Fitting a nanobody to the ribonuclease P protein

The surface this nanobody covers takes in parts of helices, strands and loops, where positively charged side chains lie among polar and hydrophobic ones. It belongs to the ribonuclease P protein component from Geobacteraceae.

The target sequence is: MSRPEHPNSFPKSLRLRKRRDYLSVNQQGQRVTASHFIVIRRDCPGSAVRIGITASKKVGGAVVRNRIKRFVRECSRLHKEWFQQADYSLIARSSAARLDFAGVCRDLQRALQKLQAHHG

The starting nanobody is: EVQLVESGGGLVQPGGSLRLSCAASGFTISDYGMAWFRQAPGKEREGVSGIFAGTGTTYYADSVKGRFTISSDNAKNTVYLQMNSLRPEDTAVYYCARADIYGYPSLDPEYYDYWGKGTLVTVSS

Here is the predicted structure of the unmutated complex.
């Protein structure tokens, strides 16, 4: 048996990796638009949570986009309870470029709460 | 170099039809989402229709549903917009654009990274 990674880690198995899976979530999932993020959820009964993170080039150069992706990844790792058995696509809007970590978490929480209410 | 070249615009009477073409080079359209936007004088650029050329999935602004049809010819690396039942309010410069986010069906111009120079469509009697 392989050893588990660190507690509360965001391992590769929790990442939405394949283009086909991104396409499925983005086109068929339920969408909520918050101030700085778009969050799209597609239920996948029997599957683990998978999270894909995208930042358009309008967010900034590679350094800025990678920083925002790191914030989103860390936020998701720290708040796994916000997510349910589904595939999630998290898309940073251009306004996310200036957010700090706390700002990322607040906006993601807001979007995820809206998705929870819609699903009932 | 990524380039998008629109053609097919012109003057047409209300109720008429036009077909716009967008020839893409520097990338393969089947790997991306593609869309048409339009901008009338004094107005903001608005989304018209989009397509994921690799799957054939399409989406439309409510104002053009049933009148406009987006399609692609992946062998020619070209996207088309068939515009039927044209109205004076369809008068605008029409732009072809390539999506920056894979698979996301949005008509928000924020999510498009490359744009053509546009082709003018005038609907007038």
């Amino acid at each position: 048996m392989s050893r588990p990674e660190h507690p509360n880690s965001f391992p590769k198995s929790l990442r939405l990796r394949k283009r086909r899976d991104y396409l499925s979530v983005n086109q068929q999932g339920q969408r909520v638009t918050a101030s700085h993020f778009i969050v799209i959820r597609r239920d996948c009964p029997g599957s683990a949570v998978r999270i894909g993170i995208t930042a358009s080039k309008k967010v900034g150069g590679a350094v800025v986009r990678n920083r925002i992706k790191r914030f989103v990844r860390e936020c998701s790792r720290l708040h796994k309870e916000w997510f349910q058995q589904a595939d999630y696509s998290l898309i940073a809007r251009s306004s996310a470029a200036r957010l700090d970590f706390a700002g990322v978490c607040r906006d993601l929480q807001r979007a995820l709460q809206k998705l929870q209410a819609h699903h009932g | 170099e990524v380039q998008l070249v629109e053609s097919g615009g012109g003057l047409v009477q209300p109720g008429g039809s036009l077909r716009l073409s967008c020839a893409a080079s520097g990338f393969t359209i089947s790997d991306y989402g593609m869309a048409w936007f339009r901008q009338a004088p004094g107005k903001e650029r608005e989304g018209v229709s989009g397509i994921f050329a690799g799957t054939g999935t399409t989406y439309y602004a409510d104002s053009v549903k049933g009148r406009f049809t987006i399609s692609s010819d992946n062998a020619k690396n070209t996207v088309y917009l068939q515009m039927n039942s044209l109205r004076p309010e369809d008068t605008a410069v029409y732009y072809c654009a390539r999506a920056d986010i894979y698979g996301y069906p949005s008509l928000d111009p924020e999510y498009y990274d490359y744009w053509g120079k546009g082709t003018l469509v005038t609907v007038s009697s």

Residues are numbered sequentially along each chain, not by an antibody scheme, and CDR1, CDR2 and CDR3 are the nanobody's binding loops. All structures and binding effects here are computed rather than measured, and may be mistaken. Each candidate is made from, and compared with, the best design so far, called the working design.

What does T57N/D100K do to the starting nanobody? It exchanges one polar side chain for another in CDR2 and reverses a charge in CDR3. The starting design cannot be placed reliably on the target, so the old contacts are unknown. Predicted binding is reduced. The candidate's position is uncertain too, leaving no contacts to explain the result, and both replacements are dropped.

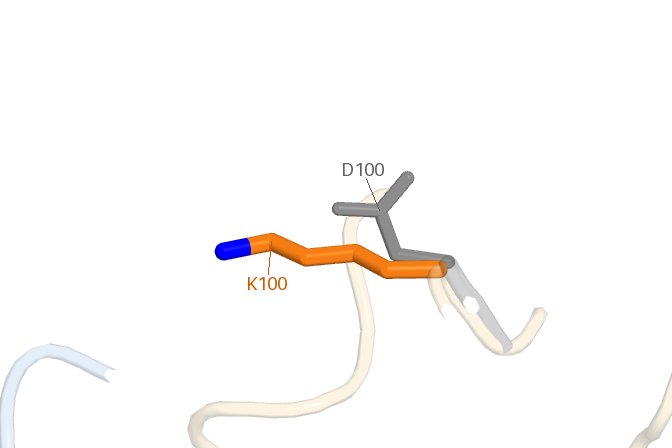
D100K is shown with the old binder laid onto the new pose and no target residue near enough to draw; close-ups colour old side chains gray, new ones orange and target residues blue. These views use one predicted model apiece and draw its polar contacts as dashes; a bond that most other predictions lack is treated as absent in the text.

How does the nanobody respond to F52N, which turns a CDR2 aromatic ring with unknown contacts into a small amide? Predicted binding is again reduced. With neither version reliably placed, the cause stays open.

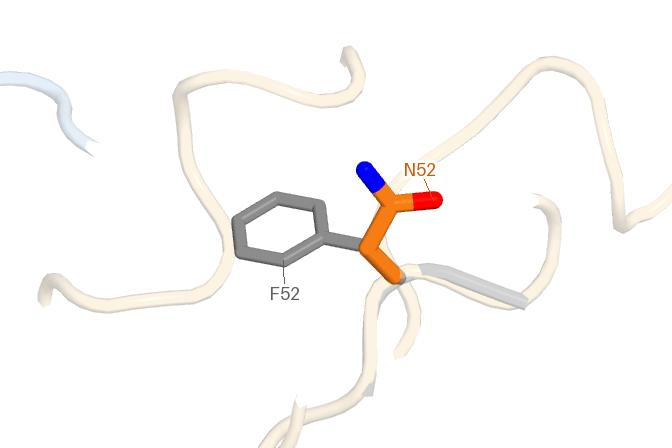
F52N is shown with the old binder laid onto the new pose and no target residue in drawing range.

What about two amides in CDR3? D100N/Y102Q removes a negative charge and an aromatic ring, neither with known partners. This pair also reduces predicted binding. No dependable structure says which replacement matters, and the starting sequence remains the working design.

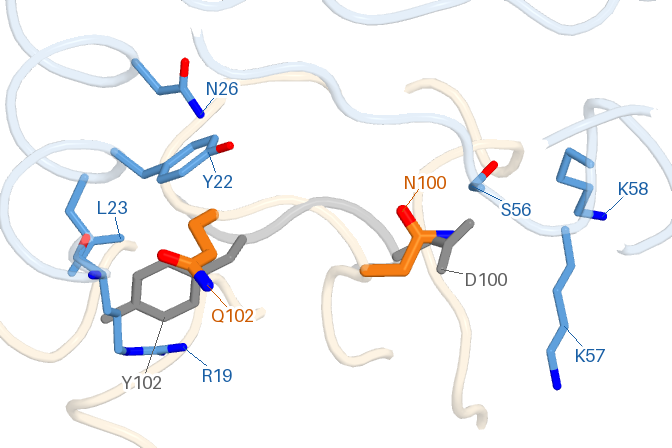
D100N and Y102Q are shown with target R19, Y22, L23, N26, S56, K57 and K58.

Does a single hydroxyl matter? Y104F removes one from a CDR3 tyrosine whose contacts are likewise unknown. Predicted binding is improved, and the candidate becomes the working design. The nanobody now has a well-defined position, with F104 against target R31, I38, I40 and I91 on the strands. The isoleucines make a hydrophobic patch, which probably suits a bare ring better than a hydroxyl needing a hydrogen-bond partner.

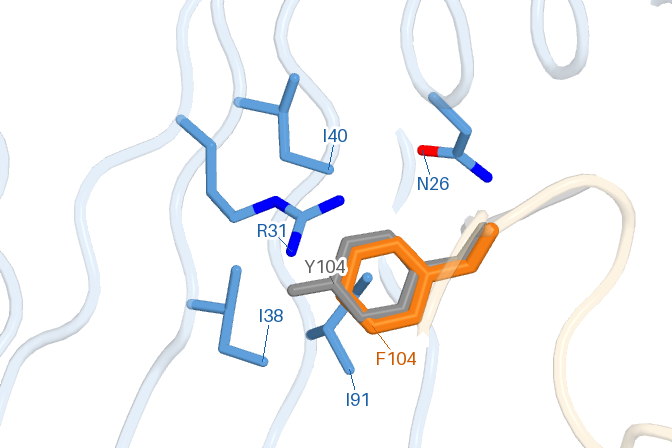
Y104F is shown with target N26, R31, I38, I40 and I91.

What happens when F104K puts lysine in place of the ring resting on target R31, I38, I40 and I91? Predicted binding is greatly reduced, and the nanobody's placement becomes uncertain. A positive charge is probably costly among isoleucines and beside an arginine. F104 stays.

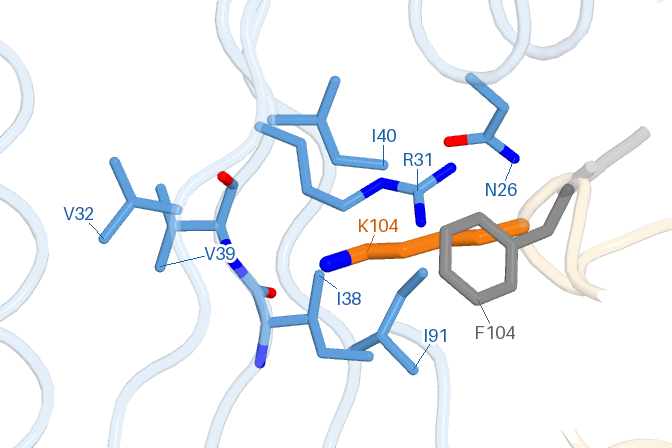
F104K is laid onto the earlier design's pose, among target residues including R31, I38, I40 and I91.

How do the two charge changes of G103E/E110R fare in CDR3? Binder G103 only grazes target L23, N26 and Q27. Binder E110 lies against target K58, hydrogen-bonds to it through its own backbone, and also bonds to the side chain and backbone of target S94. The result is a large reduction in predicted binding, with no reliable placement. Glutamate may crowd the target helix, and arginine may be repelled by K58, but the pair does not separate these effects. Neither is kept.

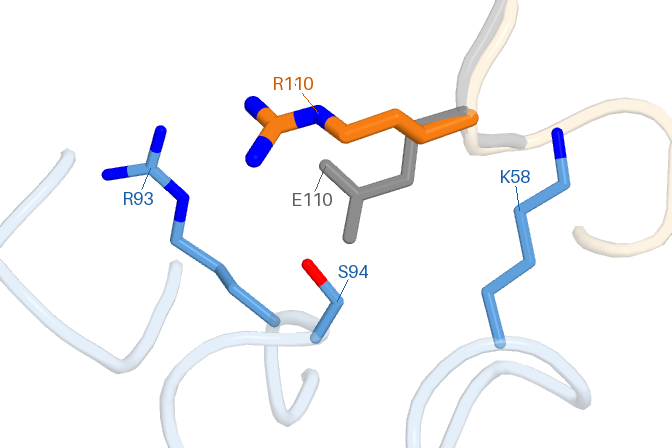
E110R is laid onto the earlier design's pose beside target K58, R93 and S94.

What does a larger ring do at binder position 52? F52W replaces a phenylalanine that lightly brushes target L23 and Q27. Predicted binding is reduced. The candidate has no dependable position, so contacts cannot show whether the added bulk is to blame.

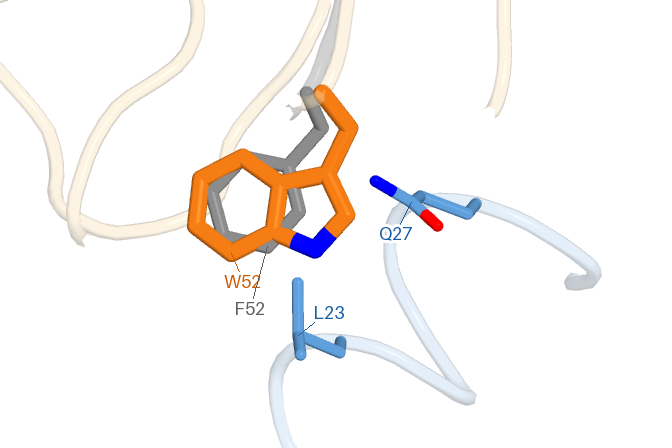
F52W is laid onto the earlier design's pose near target L23 and Q27.

And what if F52L exchanges that same ring, at the edge of target L23 and Q27, for a smaller, branched side chain? This too reduces predicted binding. The placement is again unresolved and offers no explanation, and the working design keeps F52.

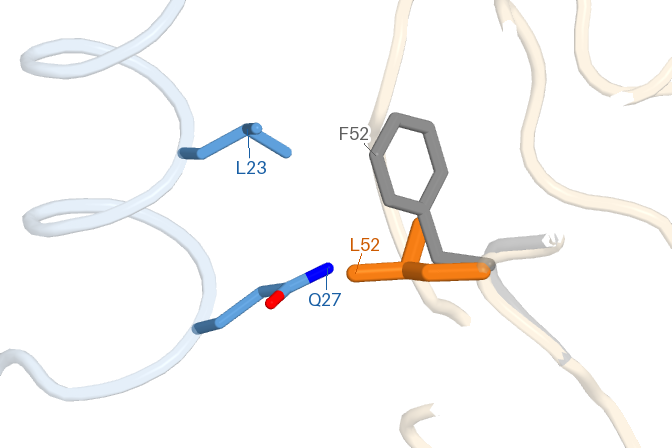
F52L is laid onto the earlier design's pose near target L23 and Q27.

Can leucine stand in for the glutamate that hydrogen-bonds with target K58 and S94? With E110L, predicted binding is reduced and the complex is no longer well defined. Leucine, like the earlier arginine, lacks a carboxylate, which plausibly serves both to accept hydrogen bonds from S94 and to complement nearby positive charges. E110 is retained.

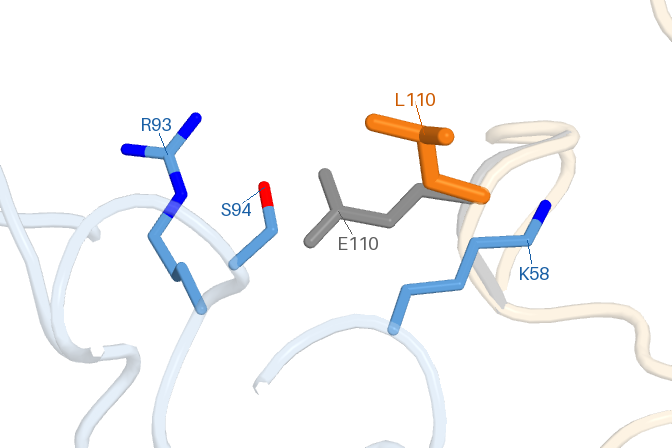
E110L is laid onto the earlier design's pose beside target K58, R93 and S94.

What follows from P105V, next to F104 in CDR3? The proline rests against target Q27, and its backbone hydrogen-bonds to target R31. Predicted binding is improved, so V105 joins F104 in the working design. Valine keeps the bond to R31 but not the Q27 contact. Elsewhere, binder D31 loses its packing and backbone hydrogen bond with target R19, and binder D100 loses a hydrogen bond to the backbone of target K57. These losses do not explain the gain, though removing proline's constraint may let the loop settle more comfortably.

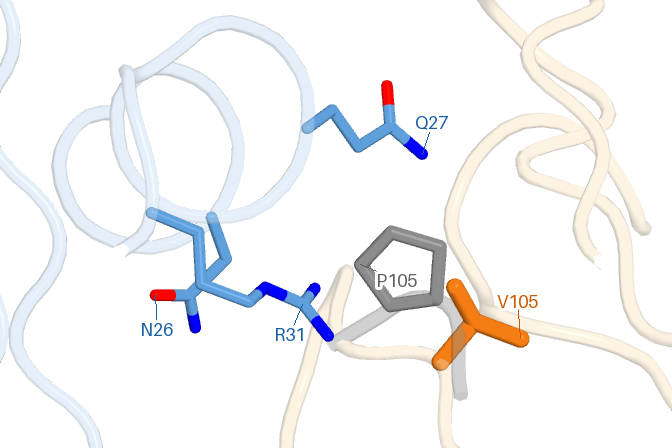
P105V is shown with target N26, Q27 and R31.

What does removing another CDR3 hydroxyl do? Y102F alters a tyrosine that lies against target R19 and L23 and makes a backbone hydrogen bond to target N26. Here predicted binding is reduced, and tyrosine stays. Phenylalanine makes the same contacts, so they do not account for the difference. A replacement that helps at one position need not help at another.

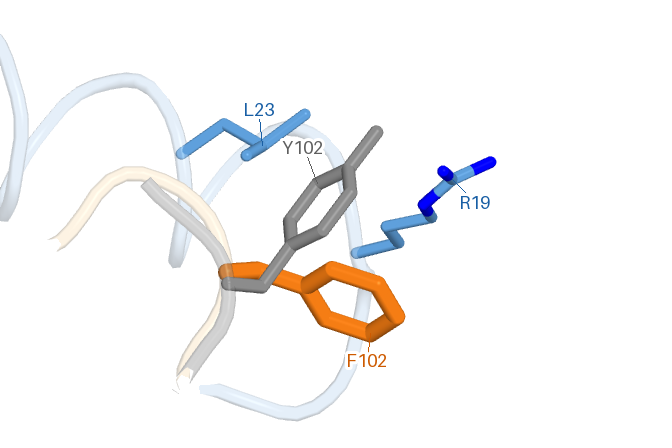
Y102F is shown with target R19 and L23.

How does T57N behave alone, given that this CDR2 threonine has no consistent contact with the target? Predicted binding is essentially unchanged, and the replacement is not carried forward. N57 and the backbone of binder G103 gain hydrogen bonds to target Q27, while binder T55 stops resting against it. The gains and the loss may roughly cancel.

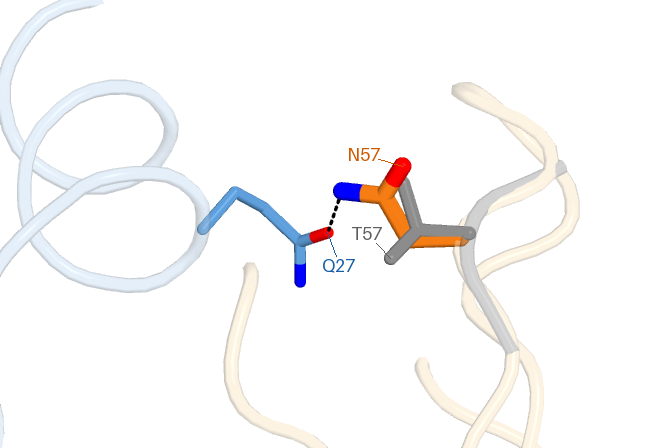
T57N is shown with target Q27, with the old binder laid onto the new pose.

What comes of adding a neutral side chain with G103Q, where glycine just skims target L23, N26 and Q27? Predicted binding is sharply reduced, and the nanobody cannot be reliably positioned. Both candidates that replace this glycine fare badly, and this one isolates the position. The loop probably needs glycine's small size or backbone freedom to pass the helix, and G103 stays.

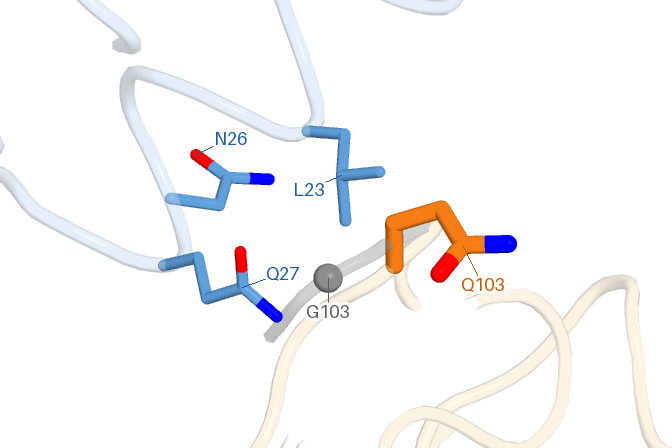
G103Q is shown with target L23, N26 and Q27.

What if F52L/Y102I turns two aromatic rings into branched aliphatic side chains? In the working design, F52 now rests on target N26 and Q27, while Y102 contacts target R19 and L23 and bonds to N26 through its backbone. Predicted binding is greatly improved, and both replacements are kept. I102 preserves the tyrosine's contacts and adds target Y22, L52 only brushes Q27, and binder D113 gains a salt bridge to target K58. Isoleucine may fit the helix more snugly than either ring tried there. F52L alone reduces predicted binding, but in a design lacking V105, and Y102I is never tried alone, so the credit belongs to the pair.

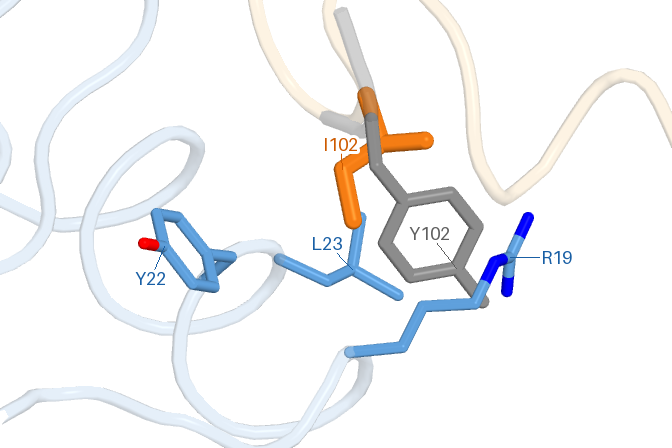
Y102I is shown with target R19, Y22 and L23.

What is the effect of D31H/Y111E, which removes a negative charge from CDR1 and adds one to CDR3? Binder D31 lies against target R19 and L23, with a salt bridge to R19. Binder Y111 rests on target I38 and hydrogen-bonds to target R93. Predicted binding is greatly reduced, and the pair is dropped. H31 keeps only the L23 contact, and E111 leaves I38. Binder E111 and D108 form salt bridges with R93, and L52 settles against Q27, but binder E110 loses its backbone bond to K58, its bond to the S94 backbone and its packing on S94. The new salt bridges apparently cannot repay these losses, though neither replacement can be blamed alone.

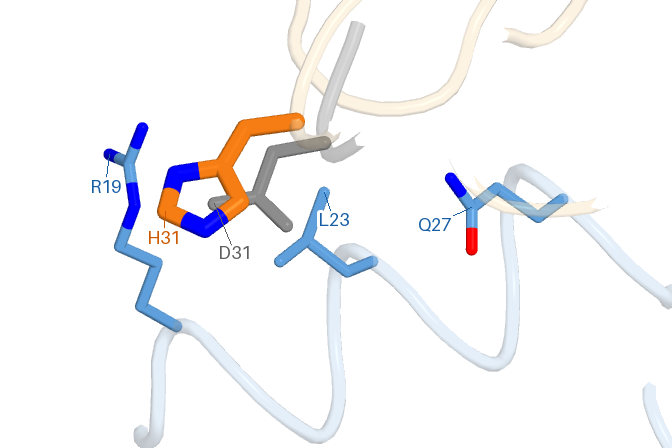
D31H is shown with target R19, L23 and Q27.

The best design overall carries F52L/Y102I/Y104F/P105V. Its predicted binding is greatly improved over the start, and its modelled interface is well defined.

Its sequence is: EVQLVESGGGLVQPGGSLRLSCAASGFTISDYGMAWFRQAPGKEREGVSGILAGTGTTYYADSVKGRFTISSDNAKNTVYLQMNSLRPEDTAVYYCARADIIGFVSLDPEYYDYWGKGTLVTVSS

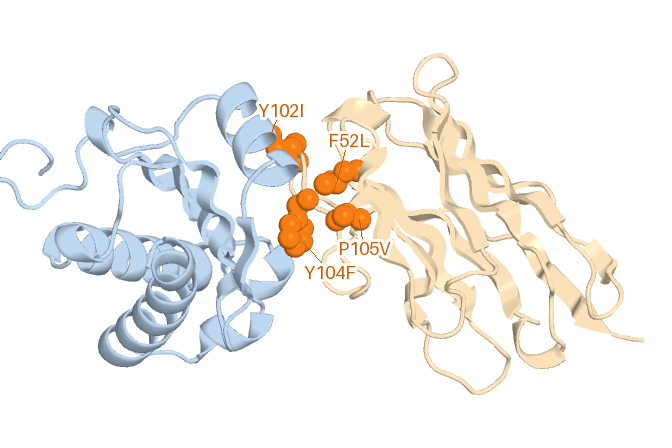
The final complex is shown with the target pale blue, the binder pale orange and the side chains that differ from the start as orange spheres.

The predictions favor a binder whose CDR3 lays hydrophobic side chains on both the helix and the strands. On the helix, I102 meets target R19, Y22 and L23, and is favored together with leucine at binder position 52. On the strands, F104 meets target R31, I38 and I91, while binder I101 covers target T54 and I91. Glycine is preferred at 103 and valine over proline at 105, with the backbone of this stretch bonding to target N26, Q27 and R31.

Around that core, the predictions favor acidic and hydrogen-bonding partners: binder D31 for target R19, E110 for target K58 and S94, D113 for target K58, and the ring and hydroxyl of Y111 for target I38 and R93. They argue against lysine or tyrosine at 104, a long side chain at 103, loss of the carboxylate at 110, and trading established contacts for new salt bridges.